# Designing a minibinder against Protein DRO65_03310

The target is Protein DRO65_03310.

Target sequence: MSQKDRLSLEEGEFLIRLARKAIEKFVSTLSPPSVPEEYPKALSNKKGVFVTILTYPNEELRGCIGIVYPIKPLVKGVIEAACSAAQDPRFEPLTKEELKKVVLEVSVLSEPKEIEVEEPKDFVNKITIGKDGLLLVYGGYSSVFLPQVPVEQNWNVKEYLENLCLKAGLPFDAWLFYPIKLYKFQAQIFKEVKPEGKVVEVNLSERL

Starting minibinder: MTLREYARRQGLEDLPNIEFEDREDPDNAVLTALSKEGRFFNLRIKKAGFESDPRFQRFVAFVKRFN

Structure prediction before any mutation:
Amino acid sequence: MSQKDRLSLEEGEFLIRLARKAIEKFVSTLSPPSVPEEYPKALSNKKGVFVTILTYPNEELRGCIGIVYPIKPLVKGVIEAACSAAQDPRFEPLTKEELKKVVLEVSVLSEPKEIEVEEPKDFVNKITIGKDGLLLVYGGYSSVFLPQVPVEQNWNVKEYLENLCLKAGLPFDAWLFYPIKLYKFQAQIFKEVKPEGKVVEVNLSERL
Amino acid sequence: MTLREYARRQGLEDLPNIEFEDREDPDNAVLTALSKEGRFFNLRIKKAGFESDPRFQRFVAFVKRFN
């Protein structure tokens, strides 16, 4: 992610608080809030964004939905991602009571760029654990992992690619044998330390 | 009835692939939604009895609401 496009901690905190307010309104009324009348200018830029909801204190996945492509202003995208994550089909809809017991994480994405290689085995040389998120596309098959995922799972690059294939519903070695398209992106990650608490920026290199 | 045929009856004809075979577990399917806007998620469900799986019903509703 270019230094020019990085958000400050204050801007990241704004995103987290906005995501929380959006979920609160949505779980109460089934309607998302409007975009706030005032917000930091940087949030008008078009960015991919994911909102992740984690249980506390165990930090187990409770919902994670987002927008991979930089098509919408970040301020609008985060509201949509937050409300969507609260309704993640893998889980029961989030309740208002539960909202007070979860921590939120917002991942602001760089634009996905296709990884070009001469041979599929060379993909491993183009991917950095703790830096790169991945998007796989092959016909109707697709999958996404945010850059924090392989760090949390303690995967090497091959395991990352294998699990990306499996997540898409492809064979674990499809990245070697199928004409898949693979894209990488980076994320700036902001997270609540406790429910409704202090917001920090996550440094994935400290977690390696 | 197949997952795709059921999804079509729910009005999901224009959406991305929502039926896959999981090669690691042939009894399950991985449902993936990747919209033109890049909204993404997936869900693994059993193929047998999928019509009664509440997660599949939530997937259908989610795609209709947020796509």

All structures and binding outcomes here are computed predictions, and none has been measured.

## Round 1: Positions 40 and 62

The binder takes two substitutions, F to D at position 40 in strand 3 and F to M at position 62 in helix 2. F40 lies against target S142, S143 and V144 and pairs its backbone with G66. F62 rests on target I65, S84, Q87 and P89.

The pair scores above the starting design and becomes the current lead. D40 hydrogen-bonds to target S142, M62 keeps the old contacts except I65, and binder L34 now reaches S142. The new hydrogen bond may help, but neither substitution can be credited alone.

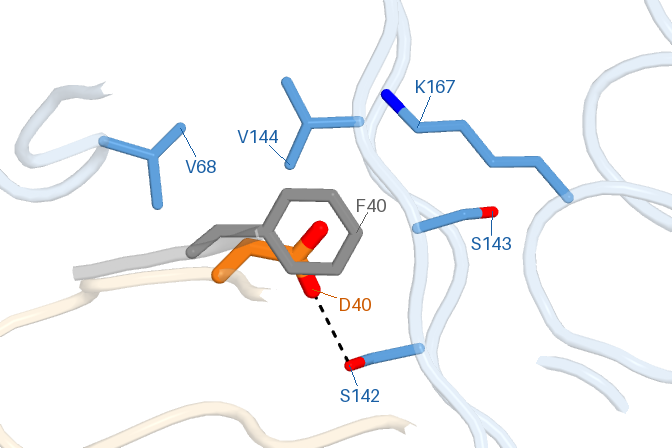
F to D at position 40 with target V68, S142, S143, V144 and K167, showing the old side chain in gray, the new one in orange and the target in blue. In every panel, a dashed line is a polar contact in that particular model; the discussion ignores those that don't recur across predictions.

## Round 2: Position 42

Next is N to E at position 42, in strand 3. N42 sits against target K167 and hydrogen-bonds to the backbones of S142 and K167.

The substitution is predicted to be severely damaging, and the binder can no longer be placed reliably. Asparagine can donate hydrogen bonds to backbone carbonyls while glutamate cannot, which probably outweighs any attraction to the nearby lysine.

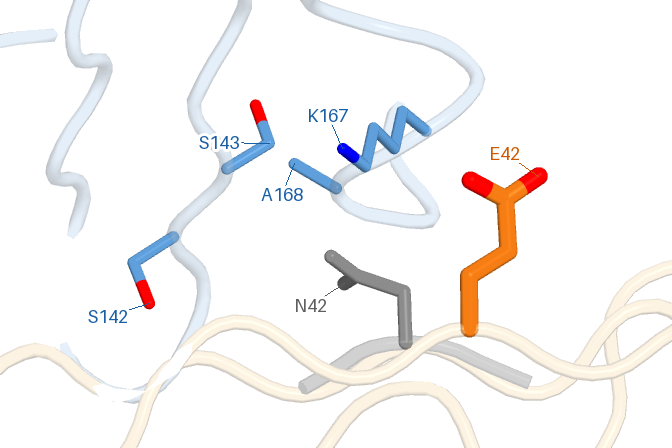
N to E at position 42, with target S142, S143, K167 and A168.

## Round 3: Position 30

In strand 2, V to N at position 30 replaces a valine that rests on target G169.

This variant scores far below the current lead and has no dependable binding geometry. Asparagine is more polar and less suited to strands than valine, so both the contact and the strand may suffer.

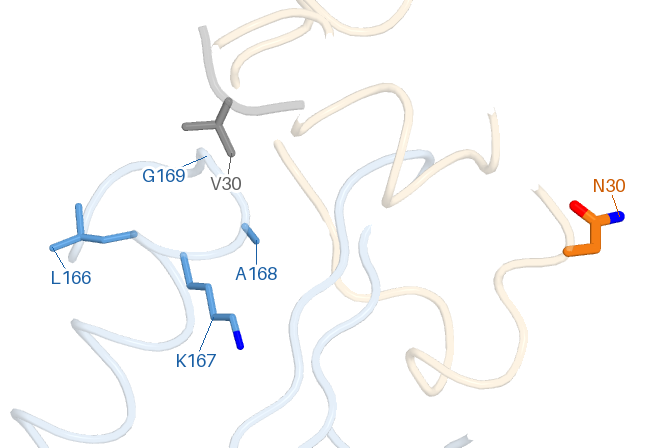
V to N at position 30, overlaid on the earlier design's pose, with target L166, K167, A168 and G169.

## Round 4: Position 56

F to L at position 56 alters a helix 2 residue that makes no consistent contact with the target.

The change is predicted to be beneficial and joins the current lead. L56 has no regular target partner either, so contacts do not explain the gain. Leucine may fit better within the binder itself.

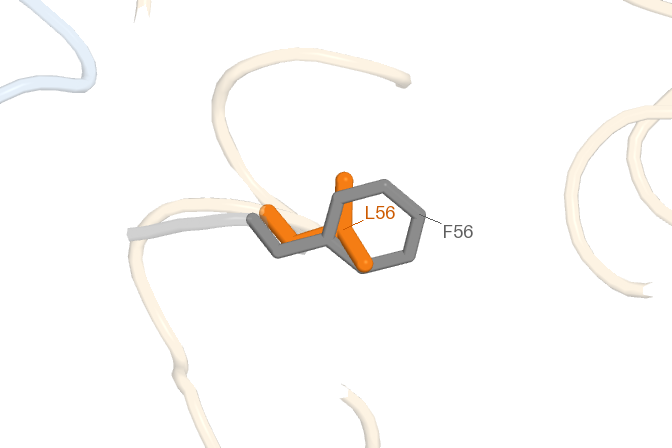
F to L at position 56, with no target residue near enough to draw.

## Round 5: Positions 30 and 37

This round combines V to T at position 30 with E to D at position 37, in a loop. V30 touches target G169, and E37 touches target I71.

Together they score below the current lead. Both contacts survive, leaving the cause unclear. Added polarity at position 30 or a shorter reach at position 37 could be responsible.

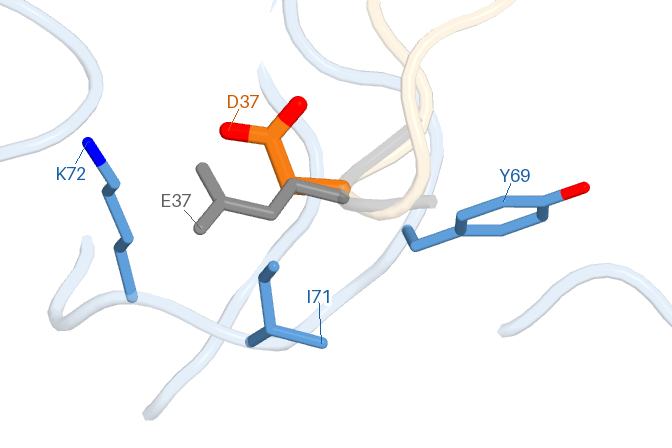
E to D at position 37, with target Y69, I71 and K72.

## Round 6: Position 34

L to I at position 34 reshapes a strand 2 side chain that leans on target S142.

The predicted effect is strongly deleterious, and no convincing complex emerges. Isoleucine matches leucine in size and is similarly hydrophobic, but it branches closer to the backbone. The site therefore seems sensitive to shape.

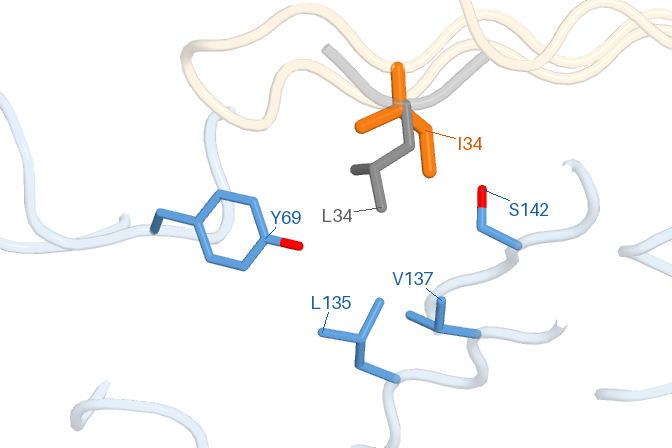
L to I at position 34, with target Y69, L135, V137 and S142.

## Round 7: Position 36

K to L at position 36 replaces a loop lysine that only grazes target Y69.

The result scores far below the current lead. L36 finds no lasting target contact, and binder N42 loses its hydrogen bond to the backbone of target K167. Perhaps a hydrophobic residue disturbs the loop and shifts the strand that follows.

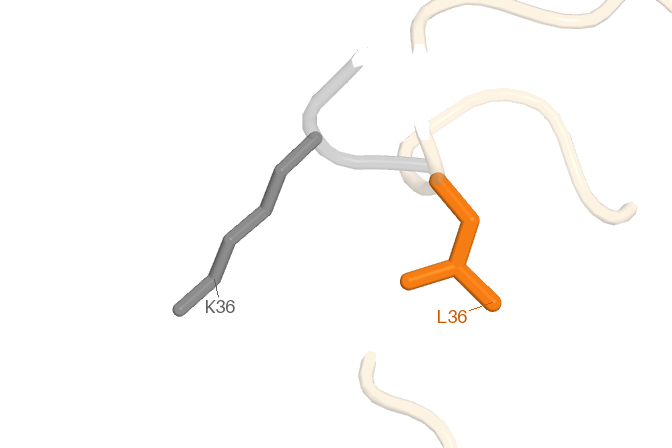
K to L at position 36, with no target residue close enough to show.

## Round 8: Position 34

L to Y at position 34 puts an aromatic ring where leucine meets target S142.

Tyrosine is predicted to be highly damaging, leaving the binder's placement uncertain. Its long, rigid side chain may not fit, which would agree with the shape preference suggested by isoleucine.

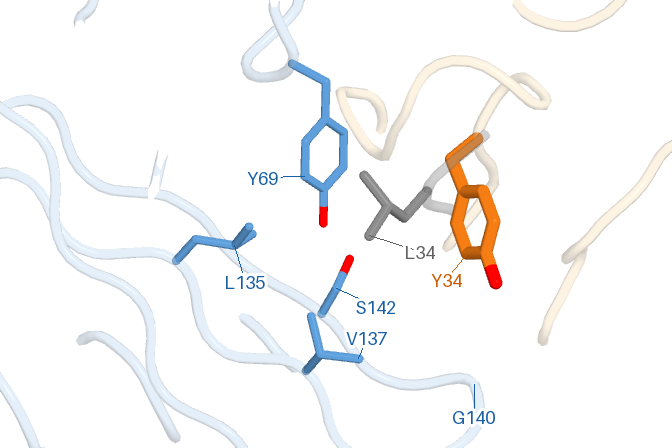
L to Y at position 34, with target Y69, L135, V137, G140 and S142.

## Round 9: Positions 17 and 58

Here N to Q at position 17 accompanies R to M at position 58. N17, in a loop, brushes target G139 and G140. R58, in helix 2, lies against target P89, hydrogen-bonds to the backbones of P89 and F91, and forms a salt bridge with E92.

The pair scores far below the current lead, with no trustworthy bound structure. Methionine cannot reproduce arginine's polar interactions, making it the likelier cause, though this round cannot separate the two.

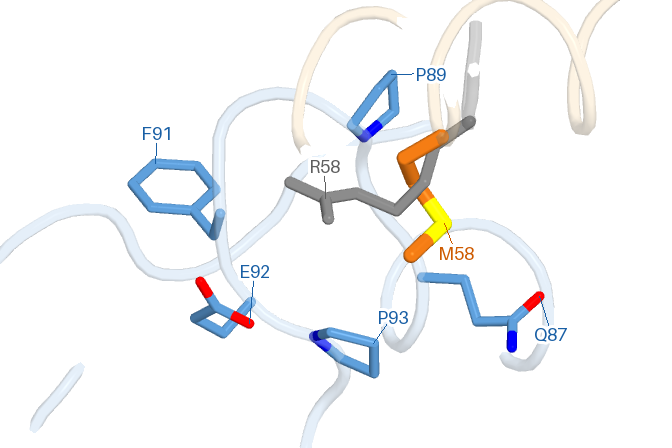
R to M at position 58, with target Q87, P89, F91, E92 and P93.

## Round 10: Position 34

With L to E at position 34, an acid replaces the leucine beside target S142.

This is predicted to be very deleterious, and the binding mode is unresolved. Partly burying a charge could be costly. Taken with isoleucine and tyrosine, the result suggests that the site needs both leucine's shape and its nonpolar character.

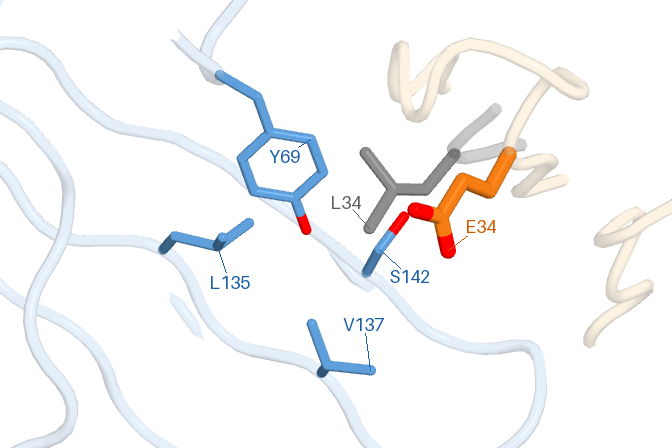
L to E at position 34, overlaid on the earlier design's pose, with target Y69, L135, V137 and S142.

## Round 11: Position 24

E to R at position 24 reverses a charge in strand 1, where E24 contacts target L166 and P171.

The reversal is predicted to be neutral, so the current lead keeps E24. R24 touches target F172 instead. Neither residue forms a salt bridge with the target, which may be why the sign of the charge matters little.

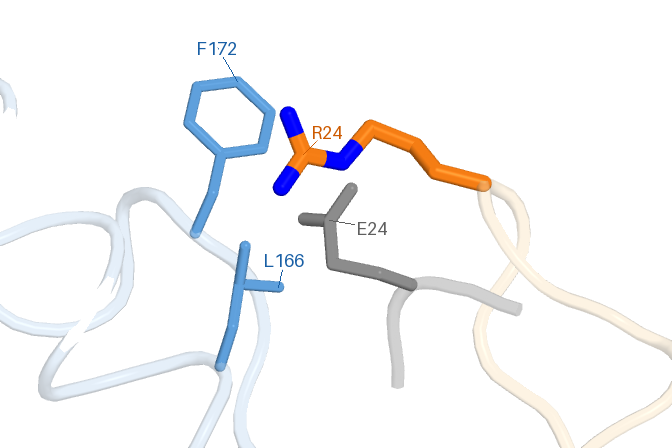
E to R at position 24, with the old binder overlaid on the new pose, beside target L166 and F172.

## Round 12: Position 22

Also in strand 1, D to M at position 22 replaces an aspartate in marginal contact with target G169.

The variant scores far above the current lead and takes its place. M22 itself only skims target Y141, but binder E21 now meets target G140 and Y141, and binder R23 meets G169. Methionine suits strands better than aspartate does, so the gain may come from seating this stretch more favorably.

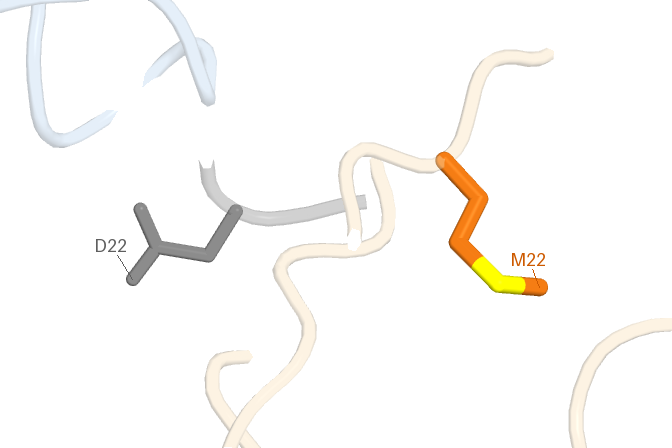
D to M at position 22, with the old binder overlaid on the new pose and no target residue near enough to draw.

## Round 13: Position 58

R to E at position 58 changes the arginine that lies along target P89, E92 and P93. It also makes a salt bridge with E92 and hydrogen bonds to the P89 and F91 backbones.

Glutamate is predicted to be severely damaging, and the binder has no reliable placement. It probably repels target E92, and like methionine in round 9, it cannot donate those hydrogen bonds. This time the loss traces to position 58 alone.

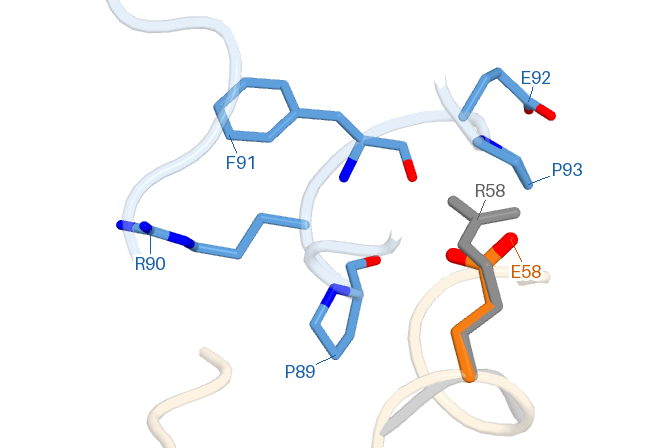
R to E at position 58, overlaid on the earlier design's pose, with target P89, R90, F91, E92 and P93.

## Round 14: Positions 39 and 40

Strand 3 receives R to Y at position 39 and D to V at position 40. R39 touches target I67 and forms a salt bridge with E80, but sits near the positive K72. D40 lies along target S142 to V144, hydrogen-bonding to S142 and the V144 backbone.

The combination scores about level with the current lead and is not carried forward. Y39 spreads over target I65, G66 and I67 and hydrogen-bonds to E80, while V40 keeps the packing without the hydrogen bonds. Both may be tolerated, or a gain may cancel a loss.

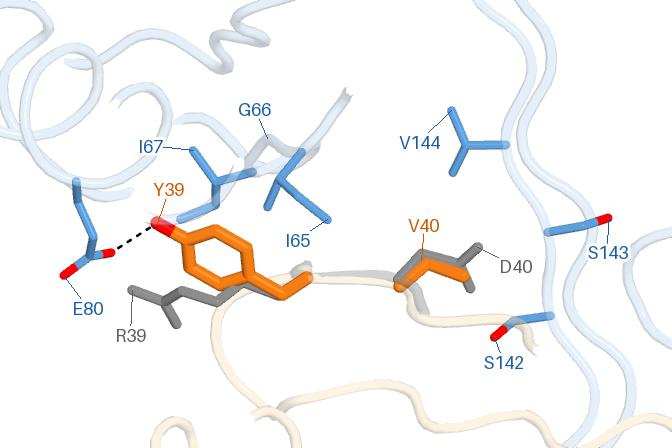
R to Y at position 39 and D to V at position 40, with target I65 to I67, E80 and S142 to V144.

## Round 15: Position 40

D to Y at position 40 is a lone substitution for the aspartate that packs and hydrogen-bonds along target S142 to V144.

It is predicted to be tolerated, with no clear change, and D40 stays. Y40 covers the same stretch, reaches target K167 and hydrogen-bonds to the S142 backbone. Binder T32 and N42 lose hydrogen bonds to the target, possibly offsetting that extra contact. Since an aromatic residue does about as well as aspartate, the acid appears dispensable.

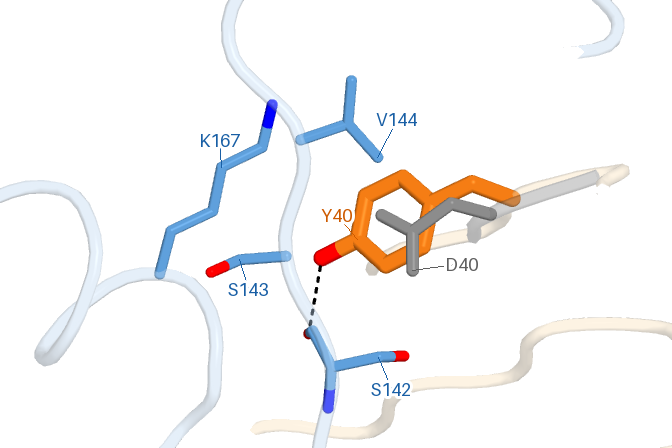
D to Y at position 40, with target S142, S143, V144 and K167.

## Round 16: Position 41

F to L at position 41 trims a strand 3 side chain that presses against target I65.

Leucine is predicted to be advantageous and enters the current lead. L41 makes only light contact with target I65 and P89, and binder D40 loses its bond to the V144 backbone, but binder F59 now settles on P89. The smaller side chain may give helix 2 room to approach.

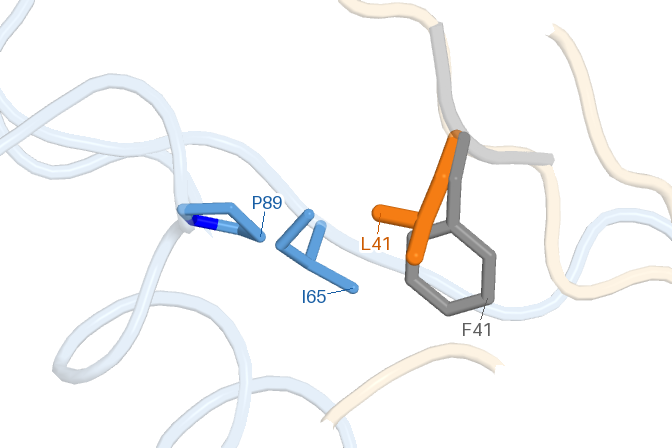
F to L at position 41, with target I65 and P89.

## What this target wants from a binder

The best design overall comes from round 16. It carries M22, D40, L41, L56 and M62, scores far above the start, and has a confidently predicted interface.

Final sequence: MTLREYARRQGLEDLPNIEFEMREDPDNAVLTALSKEGRDLNLRIKKAGFESDPRLQRFVAMVKRFN

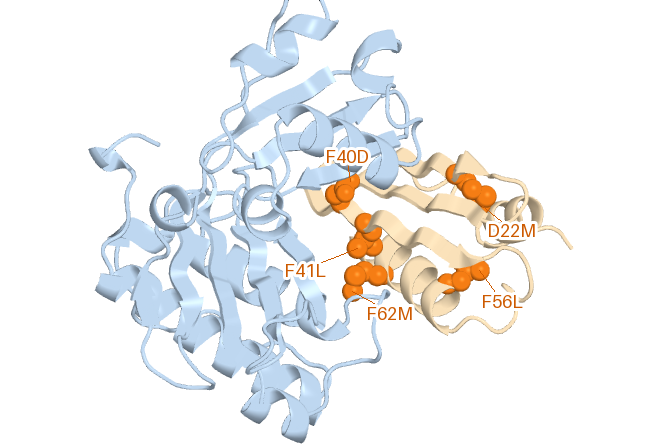
The final complex, with the target in pale blue, the binder in pale orange and the side chains that differ from the start as orange spheres.

The predictions favor a binder that engages the target with both its strands and helix 2. In strand 3, G38 pairs with the backbone of target V68, R39 forms a salt bridge with E80, and N42 hydrogen-bonds to the S142 and K167 backbones. Strand 2 does best with nonpolar side chains of a particular shape: V30 against target G169 and L34 against S142. In helix 2, R58 supplies hydrogen-bond donors and a positive charge to the target loop from P89 to P93, while F59 and M62 add hydrophobic packing around P89.

The predictions also favor methionine over aspartate at binder position 22, and leucine over phenylalanine at 41 and 56, although these residues end up with little or no target contact. There is more freedom at position 24, which accepts either charge, and at 40, which accepts aspartate or tyrosine.

For predicted binding, the binder substitutions to avoid are glutamate at 42 or 58, asparagine at 30, leucine at 36, and isoleucine, tyrosine or glutamate at 34.